# Refining a minibinder, step by step

The target is a DUF4913 domain-containing protein.

Target sequence: MTDEDLDDWRDVEPTDQAEAATAGQMVFASVDDFVAERLRYMYARRVGPQNVAQHRWAADWWNYPEAVSRLEALWRSWEHLRLDGPLGMSTWWRDHADYHMAVLLSPEGPFAKSMDRNEGTESLPHRPRPVEVG

Starting binder sequence: LFDDLPLSAAFRAEAEDLVREFRENRIRFGSPAMEELDFRLFQLQMRVRASGPAGPETAKELFRKFMEYVIAN

The two are predicted to dock like this:
Amino acid sequence: MTDEDLDDWRDVEPTDQAEAATAGQMVFASVDDFVAERLRYMYARRVGPQNVAQHRWAADWWNYPEAVSRLEALWRSWEHLRLDGPLGMSTWWRDHADYHMAVLLSPEGPFAKSMDRNEGTESLPHRPRPVEVG
Amino acid sequence: LFDDLPLSAAFRAEAEDLVREFRENRIRFGSPAMEELDFRLFQLQMRVRASGPAGPETAKELFRKFMEYVIAN
Repeated sequence: MTDEDLDDWRDVEPTDQAEAATAGQMVFASVDDFVAERLRYMYARRVGPQNVAQHRWAADWWNYPEAVSRLEALWRSWEHLRLDGPLGMSTWWRDHADYHMAVLLSPEGPFAKSMDRNEGTESLPHRPRPVEVG
Repeated sequence: LFDDLPLSAAFRAEAEDLVREFRENRIRFGSPAMEELDFRLFQLQMRVRASGPAGPETAKELFRKFMEYVIAN
């Protein structure tokens, strides 16, 4: 084990919880986190309006119902297929990501009217979702 | 690299091995080799995430720094 499976918690808490039974836990709490923290870097493309690029993306994608539905499907399939090791991720890319991202990035897709473009790198543009200030 | 991240020596060595593998094998974005590399990065990320109170933020920054390097190279 790394230092946690058998006795990793020597000082803090000798609570040897059944950590091996912690199965099925999602990595991302929401599709928002999945897109912001992973997908936008994994599917880097030059994006912009019609005279700037051939692909489209909206930094505020959560305002587009079709995009939300497709991205939620991508997130949930990623959470499932990541457990199948390297072959699971190849399946995710070919059968899920490439298909849905081709629709989303299309100039005739849900982001067709977006004016957003990359800034700096070709990671997909992203605007932080407003959070409630406590 | 990852010099400004609070990584253990072991985690740092693992992360740097992944970068070296990407570079030495001339792995292309979107290739099967990149998919396998991404899976191994993900496994490291989860171990870093579980490593202590700073783990979750460190794991996010590890992935971001790695992928920005990949995109730029």

All structures and binding outcomes here are computational predictions, and none comes from an assay.

## Step 1: Met67 to Phe

Problem: The binder's Met67, in helix 3, rests against target Tyr41. With Phe there, is the binder predicted to attach better?

Solution: No, less well, so the starting design remains the incumbent, the best so far. No reliable bound arrangement emerges. A rigid ring may fit beside Tyr41 less easily than flexible methionine.

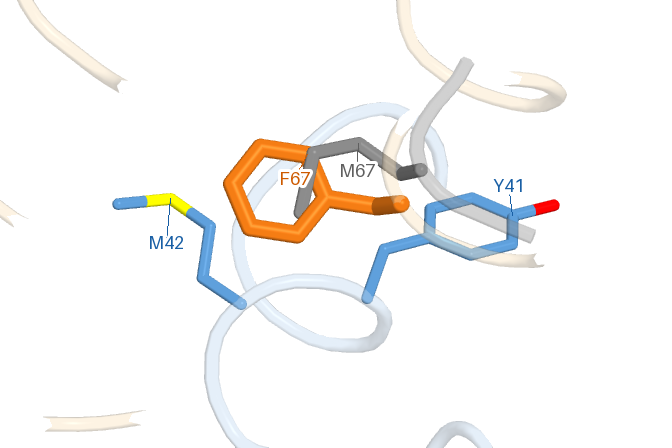
Met67 to Phe near target Tyr41 and Met42, with the old side chain gray, the new one orange and target residues blue. Dashes in these pictures mark polar contacts in a single prediction; the description keeps to bonds found in a majority of the models.

## Step 2: Glu36 to Lys and Met67 to Leu

Problem: Binder Glu36, in helix 2, has no lasting target contact, while Met67 touches target Tyr41. Is a variant with Lys36 and Leu67 predicted to bind less well than the incumbent?

Solution: Yes, far less well, and it is dropped. Its placement is uncertain. Branched leucine may suit Tyr41 poorly, but either substitution could be responsible.

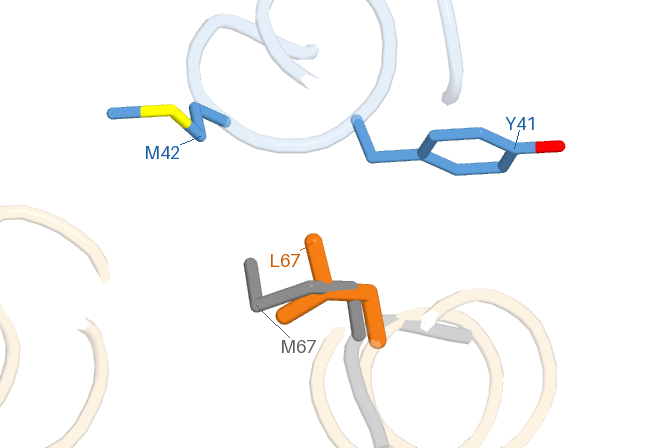
Met67 to Leu beside target Tyr41 and Met42.

## Step 3: Arg47 to Glu and Arg49 to Tyr

Problem: In binder helix 2, Arg47 has no regular target partner, and Arg49 hydrogen-bonds to the backbone of target Val27. Do Glu47 and Tyr49 weaken or strengthen the modelled association?

Solution: They weaken it, and the incumbent stays. The variant has no dependable docked position. Losing the backbone bond or the positive charges might explain this.

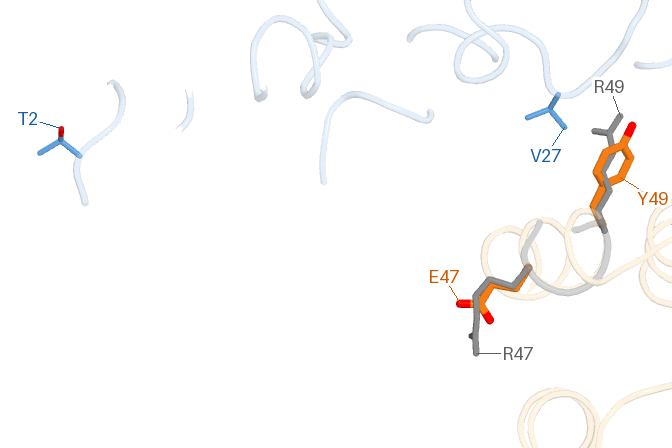
Arg49 to Tyr and Arg47 to Glu, with target Thr2 and Val27.

## Step 4: Phe63 to Tyr

Problem: Binder Phe63, in helix 3, lies against target Glu37, Arg38 and Tyr41. Does adding a hydroxyl to make Tyr do anything to predicted binding?

Solution: Yes, it strengthens it, giving a new incumbent. Tyr63 still touches Arg38 and Tyr41, but the binder shifts, bringing its Phe39 onto target Met89 and its Phe42 onto target Arg38. The gain may come from this reseating.

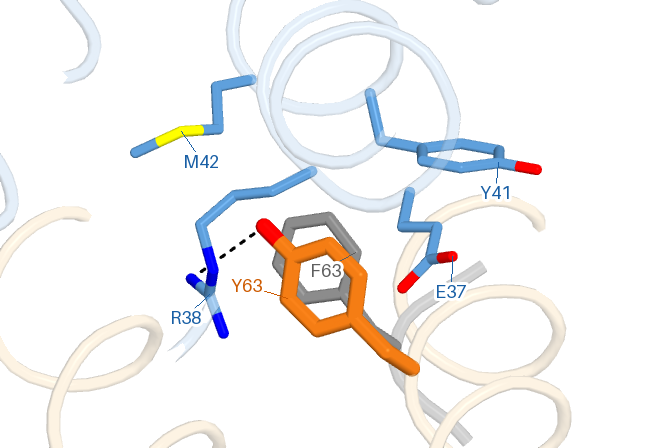
Phe63 to Tyr among target Glu37, Arg38, Tyr41 and Met42.

## Step 5: Ala50 to Met

Problem: Binder Ala50, in helix 2, makes no consistent contact with the target. Does the longer Met improve predicted attachment?

Solution: No, it worsens it, and Ala stays. Met50 finds no partner either. Binder Glu68 gains hydrogen bonds to target Thr121 and Ser123, so the contacts do not explain the decline.

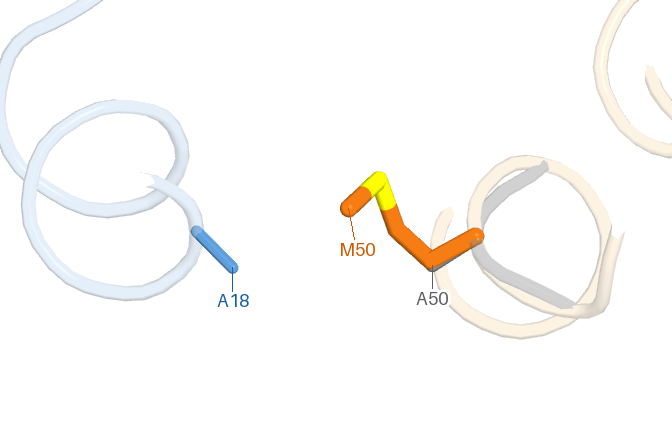
Ala50 to Met near target Ala18, with the old binder overlaid on the new pose.

## Step 6: Arg47 to Phe

Problem: Binder Arg47 has no persistent hold on the target. Is the Phe47 variant expected to bind less well than the incumbent?

Solution: Yes, much less well, and it is discarded. No trustworthy complex forms in the model. This helix 2 position may need a polar or positive side chain even without a direct partner.

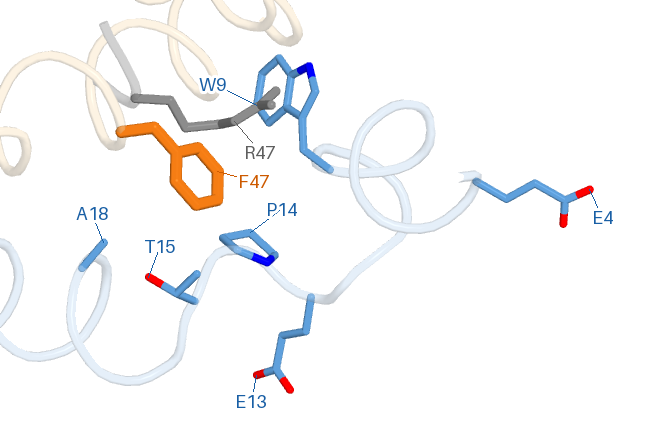
Arg47 to Phe, with target Glu4, Trp9, Glu13, Pro14, Thr15 and Ala18.

## Step 7: Phe29 to Tyr and Arg47 to Lys

Problem: Phe29, in a binder loop, leans on target Met42 and Ala44, while binder Arg47 lacks a steady partner. Do Tyr29 and Lys47 weaken or strengthen the predicted association?

Solution: They strengthen it, and both enter the incumbent. Tyr29 stays against Ala44 and hydrogen-bonds to the target backbone at Tyr41, Met42, Tyr43 and Ala44. Lys47 keeps the positive charge without engaging the target. The hydroxyl is the likelier contributor, though neither substitution is tested alone.

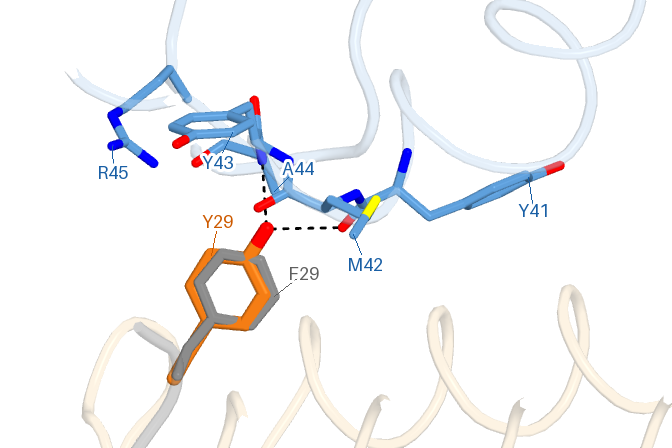
Phe29 to Tyr beside the target stretch from Tyr41 to Arg45.

## Step 8: Glu35 to Tyr and Lys60 to Leu

Problem: Binder Glu35, in helix 2, touches target Trp93. Binder Lys60, in helix 3, lies along target Glu37 in a salt bridge. Do Tyr35 and Leu60 affect computed binding at all?

Solution: Yes, they weaken it greatly, and neither is kept. The bound geometry is unclear. Leucine cannot form the salt bridge, a plausible cost, but Tyr35 may share the blame.

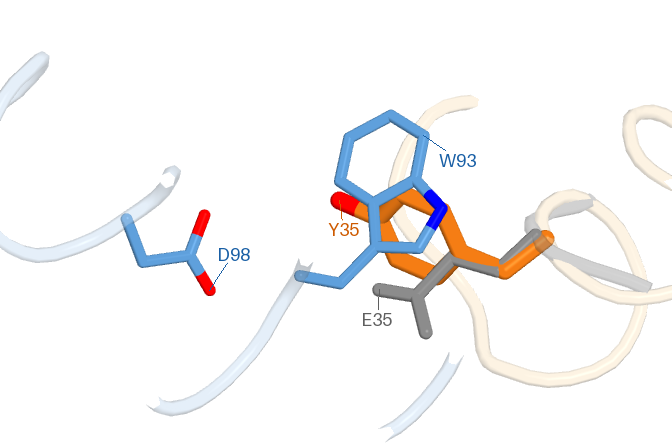
Glu35 to Tyr near target Trp93 and Asp98, with the variant overlaid on the earlier pose.

## Step 9: Glu35 to Trp

Problem: Binder Glu35 sits against the ring of target Trp93. With a Trp of its own there, is the binder predicted to attach better?

Solution: No, less well, so the incumbent holds. Trp35 touches target Ser90 and Trp93, and binder Glu68 reaches target Thr121. These added contacts leave the loss unexplained, though a bulky aromatic may simply suit this site poorly.

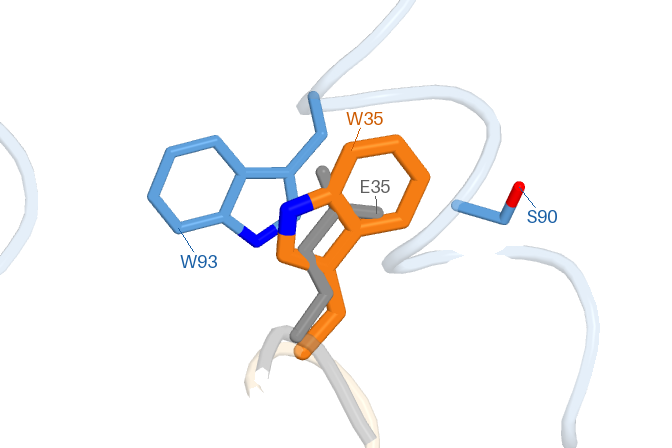
Glu35 to Trp beside target Ser90 and Trp93.

## Step 10: Tyr63 to Gln

Problem: Binder Tyr63 presses against target Arg38 and Tyr41. Does the Gln63 variant bind less well in the prediction?

Solution: Yes, far less well, and Tyr stays. The variant cannot be placed with confidence. Glutamine can form hydrogen bonds but lacks the flat ring that probably supports packing here.

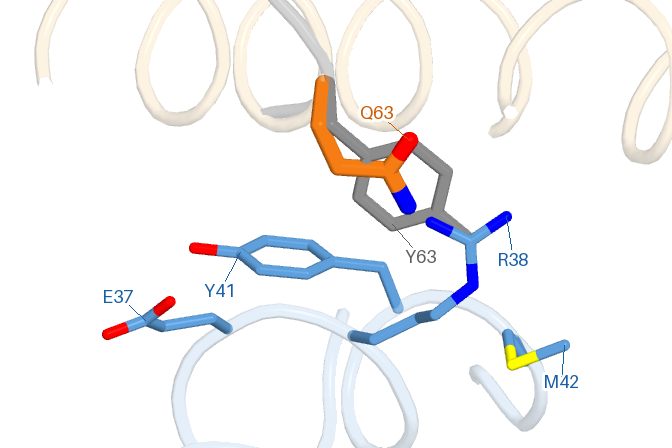
Tyr63 to Gln, overlaid on the earlier pose, with target Glu37, Arg38, Tyr41 and Met42.

## Step 11: Met67 to Arg

Problem: Binder Met67 offers a nonpolar surface to target Tyr41. Does Arg, also long and flexible, weaken or strengthen the modelled association?

Solution: It weakens it sharply and is dropped. Arg67 touches Tyr41 and hydrogen-bonds to its backbone. Binder Tyr29 loses its backbone bonds to target Tyr41 and Tyr43, despite gaining other contacts, including a bond to target Arg45. Arginine may be competing with Tyr29 for the same backbone.

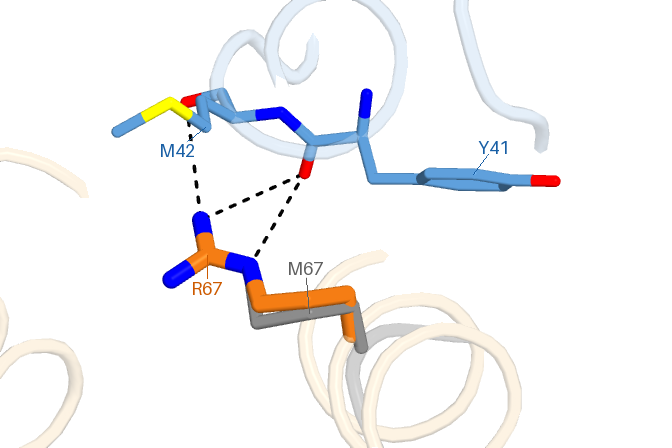
Met67 to Arg beside target Tyr41 and Met42.

## Step 12: Glu35 to Arg

Problem: Binder Glu35 rests on target Trp93. Does reversing its charge with Arg do anything to predicted binding?

Solution: Yes, it strengthens it greatly, and Arg35 joins the incumbent. It keeps the Trp93 contact and adds a salt bridge to target Asp98. Glutamate likely faced repulsion from that acid, whereas arginine complements both ring and charge.

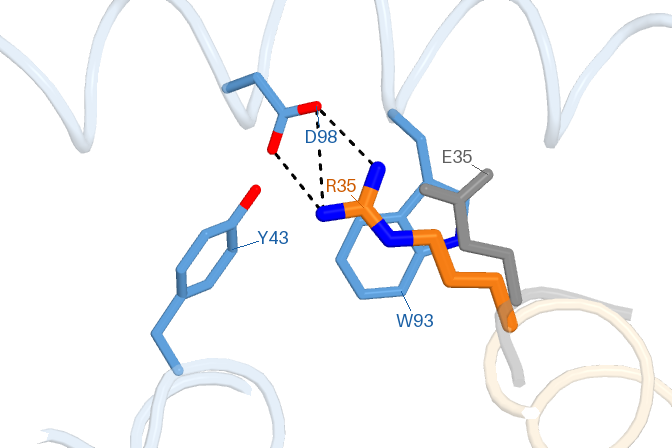
Glu35 to Arg, with target Tyr43, Trp93 and Asp98.

## Step 13: Tyr63 to Trp

Problem: The ring of binder Tyr63 meets target Arg38 and Tyr41. Is attachment expected to improve with the larger Trp?

Solution: No, it becomes far worse, and Tyr remains. Trp63 keeps those neighbors, reaches target Met42 and hydrogen-bonds to the backbone of target Glu37. The contacts do not account for the drop, but the ring may be too large to sit comfortably.

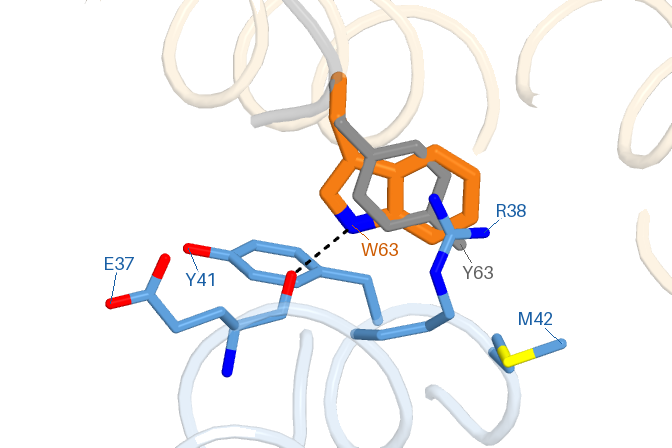
Tyr63 to Trp among target Glu37, Arg38, Tyr41 and Met42.

## Step 14: Arg49 to Val and Arg64 to Asn

Problem: Binder Arg49 bonds to the backbone of target Val27, and binder Arg64, in helix 3, lies against target Tyr41. Is a variant with Val49 and Asn64 predicted to bind less well?

Solution: Yes, by a wide margin, so both arginines stay. No clear binding mode appears. The shorter side chains may fail to reach their partners, though their effects cannot be separated.

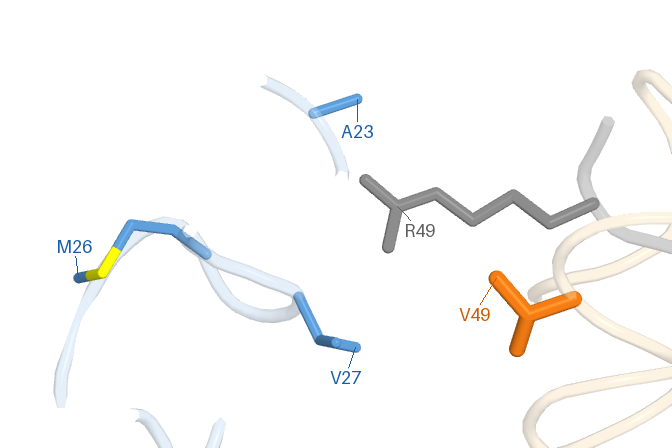
Arg49 to Val near target Ala23, Met26 and Val27.

## Step 15: Arg49 to Leu

Problem: Binder Arg49 hydrogen-bonds to the target backbone at Val27. Does substituting Leu alone weaken or strengthen the computed association?

Solution: It weakens it, leaving the incumbent unchanged. Leu49 touches target Gln17 and Ala18 instead, which apparently does not repay the lost hydrogen bond.

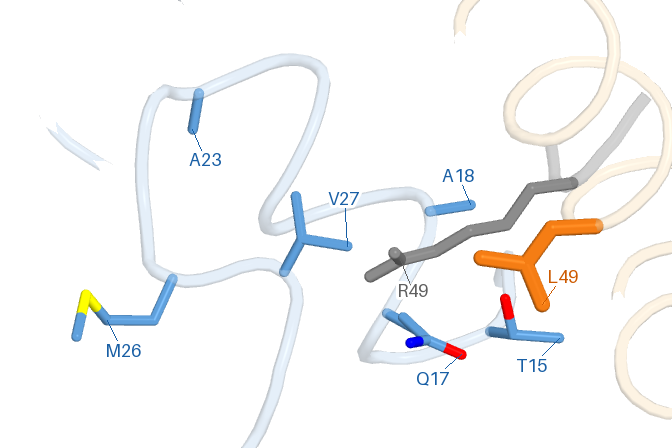
Arg49 to Leu, with target residues including Gln17, Ala18 and Val27.

## Step 16: Asp38 to Glu

Problem: Binder Asp38, in helix 2, forms a salt bridge with target Arg38. Does lengthening it to Glu change predicted binding at all?

Solution: Yes, it weakens it, and Asp is retained. The salt bridge survives, so the contacts offer no explanation. The longer, more flexible side chain may cost more to hold in place.

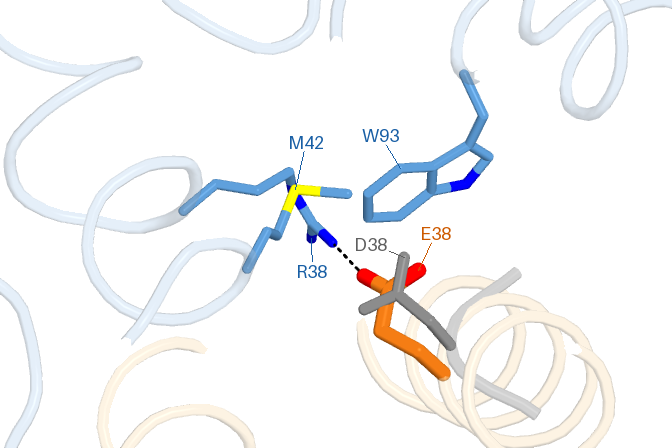
Asp38 to Glu near target Arg38, Met42 and Trp93.

## Step 17: Glu68 to Ala

Problem: Binder Glu68, in helix 3, only grazes target Tyr41. Is the binder predicted to attach better with it trimmed to Ala?

Solution: No, far less well, so Glu stays. Ala68 has no lasting target contact. Losing such a faint touch hardly explains the drop, and the charge may matter indirectly.

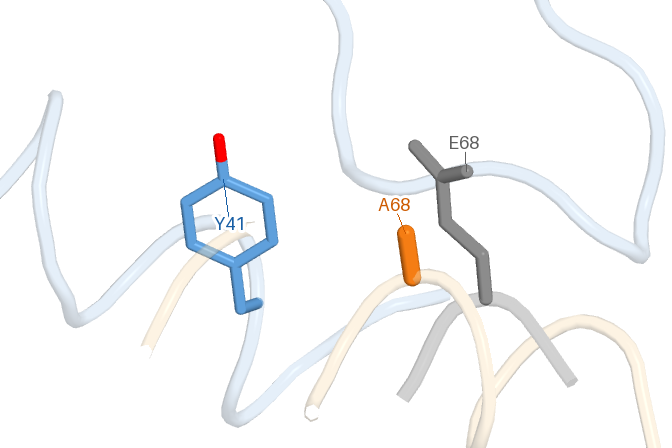
Glu68 to Ala near target Tyr41.

## Step 18: Arg35 to Gln and Tyr63 to Phe

Problem: Binder Arg35 touches target Trp93 and pairs with Asp98, while binder Tyr63 meets target Arg38 and Tyr41. Does a variant with Gln35 and Phe63 bind less well in the model?

Solution: Yes, much less well, and it is set aside. Gln35 keeps the Trp93 contact without the salt bridge, and Phe63 touches target Glu37, Arg38 and Tyr41. Both the missing charge and the missing hydroxyl could contribute.

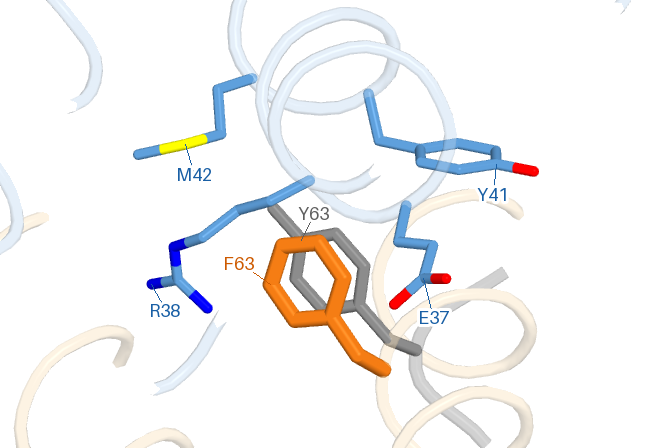
Tyr63 to Phe, from the paired substitution, with target Glu37, Arg38, Tyr41 and Met42.

## Step 19: Tyr63 to Phe

Problem: Binder Tyr63 lies against target Arg38 and Tyr41. With binder Arg35 retained, does Phe63 weaken or strengthen the predicted association?

Solution: It weakens it, and the incumbent stands. Phe63 keeps both neighbors and adds target Glu37, yet the hydroxyl seems to matter more. The loss is smaller than in step 18, suggesting that Arg35 to Gln carries its own cost.

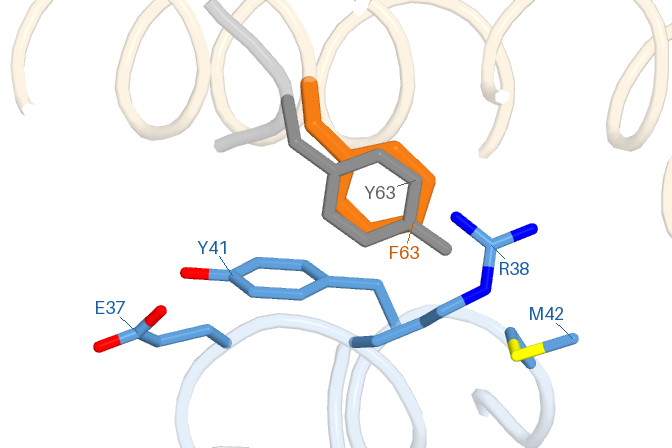
Tyr63 to Phe alone, with target Glu37, Arg38, Tyr41 and Met42.

## The resulting design

The best design carries Phe29 to Tyr, Glu35 to Arg, Arg47 to Lys and Phe63 to Tyr. It is predicted to bind far better than the start, with a confidently modelled interface.

Final binder sequence: LFDDLPLSAAFRAEAEDLVREFRENRIRYGSPAMRELDFRLFQLQMKVRASGPAGPETAKELYRKFMEYVIAN

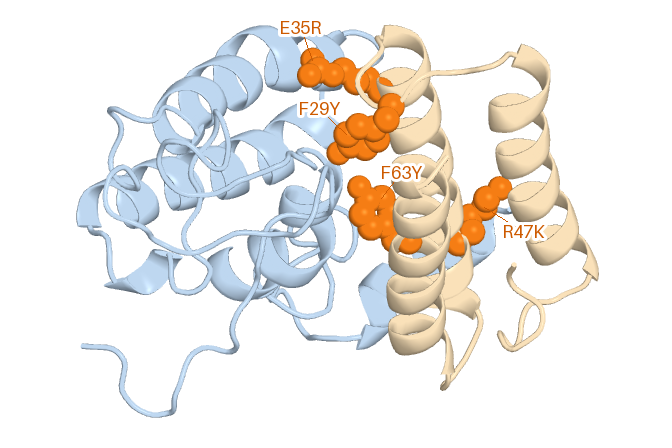
The final complex, with the target pale blue, the binder pale orange and the substituted side chains as orange spheres.

## What this target wants

The predictions favor complementary charges: binder Arg35 against target Asp98 and beside Trp93, a short acid at binder position 38 for target Arg38, and probably binder Lys60 for target Glu37.

Around target Tyr41, they favor binder Tyr63 over Phe, Gln or Trp, and flexible, uncharged Met67, with binder Arg64 and Ile71 completing the packing. They also favor side chains that hydrogen-bond to the target backbone, as binder Tyr29 and Arg49 do. Binder Phe39, Phe42 and Met46, never varied, supply nonpolar packing across target Val27, Trp78, Arg82 and Met89.

The predictions discourage adding hydrophobic bulk at binder positions 35, 47 and 50, swapping Arg49 for a nonpolar residue, or trimming Glu68. Extra contacts need not improve modelled binding, and residues with little direct contact can still matter.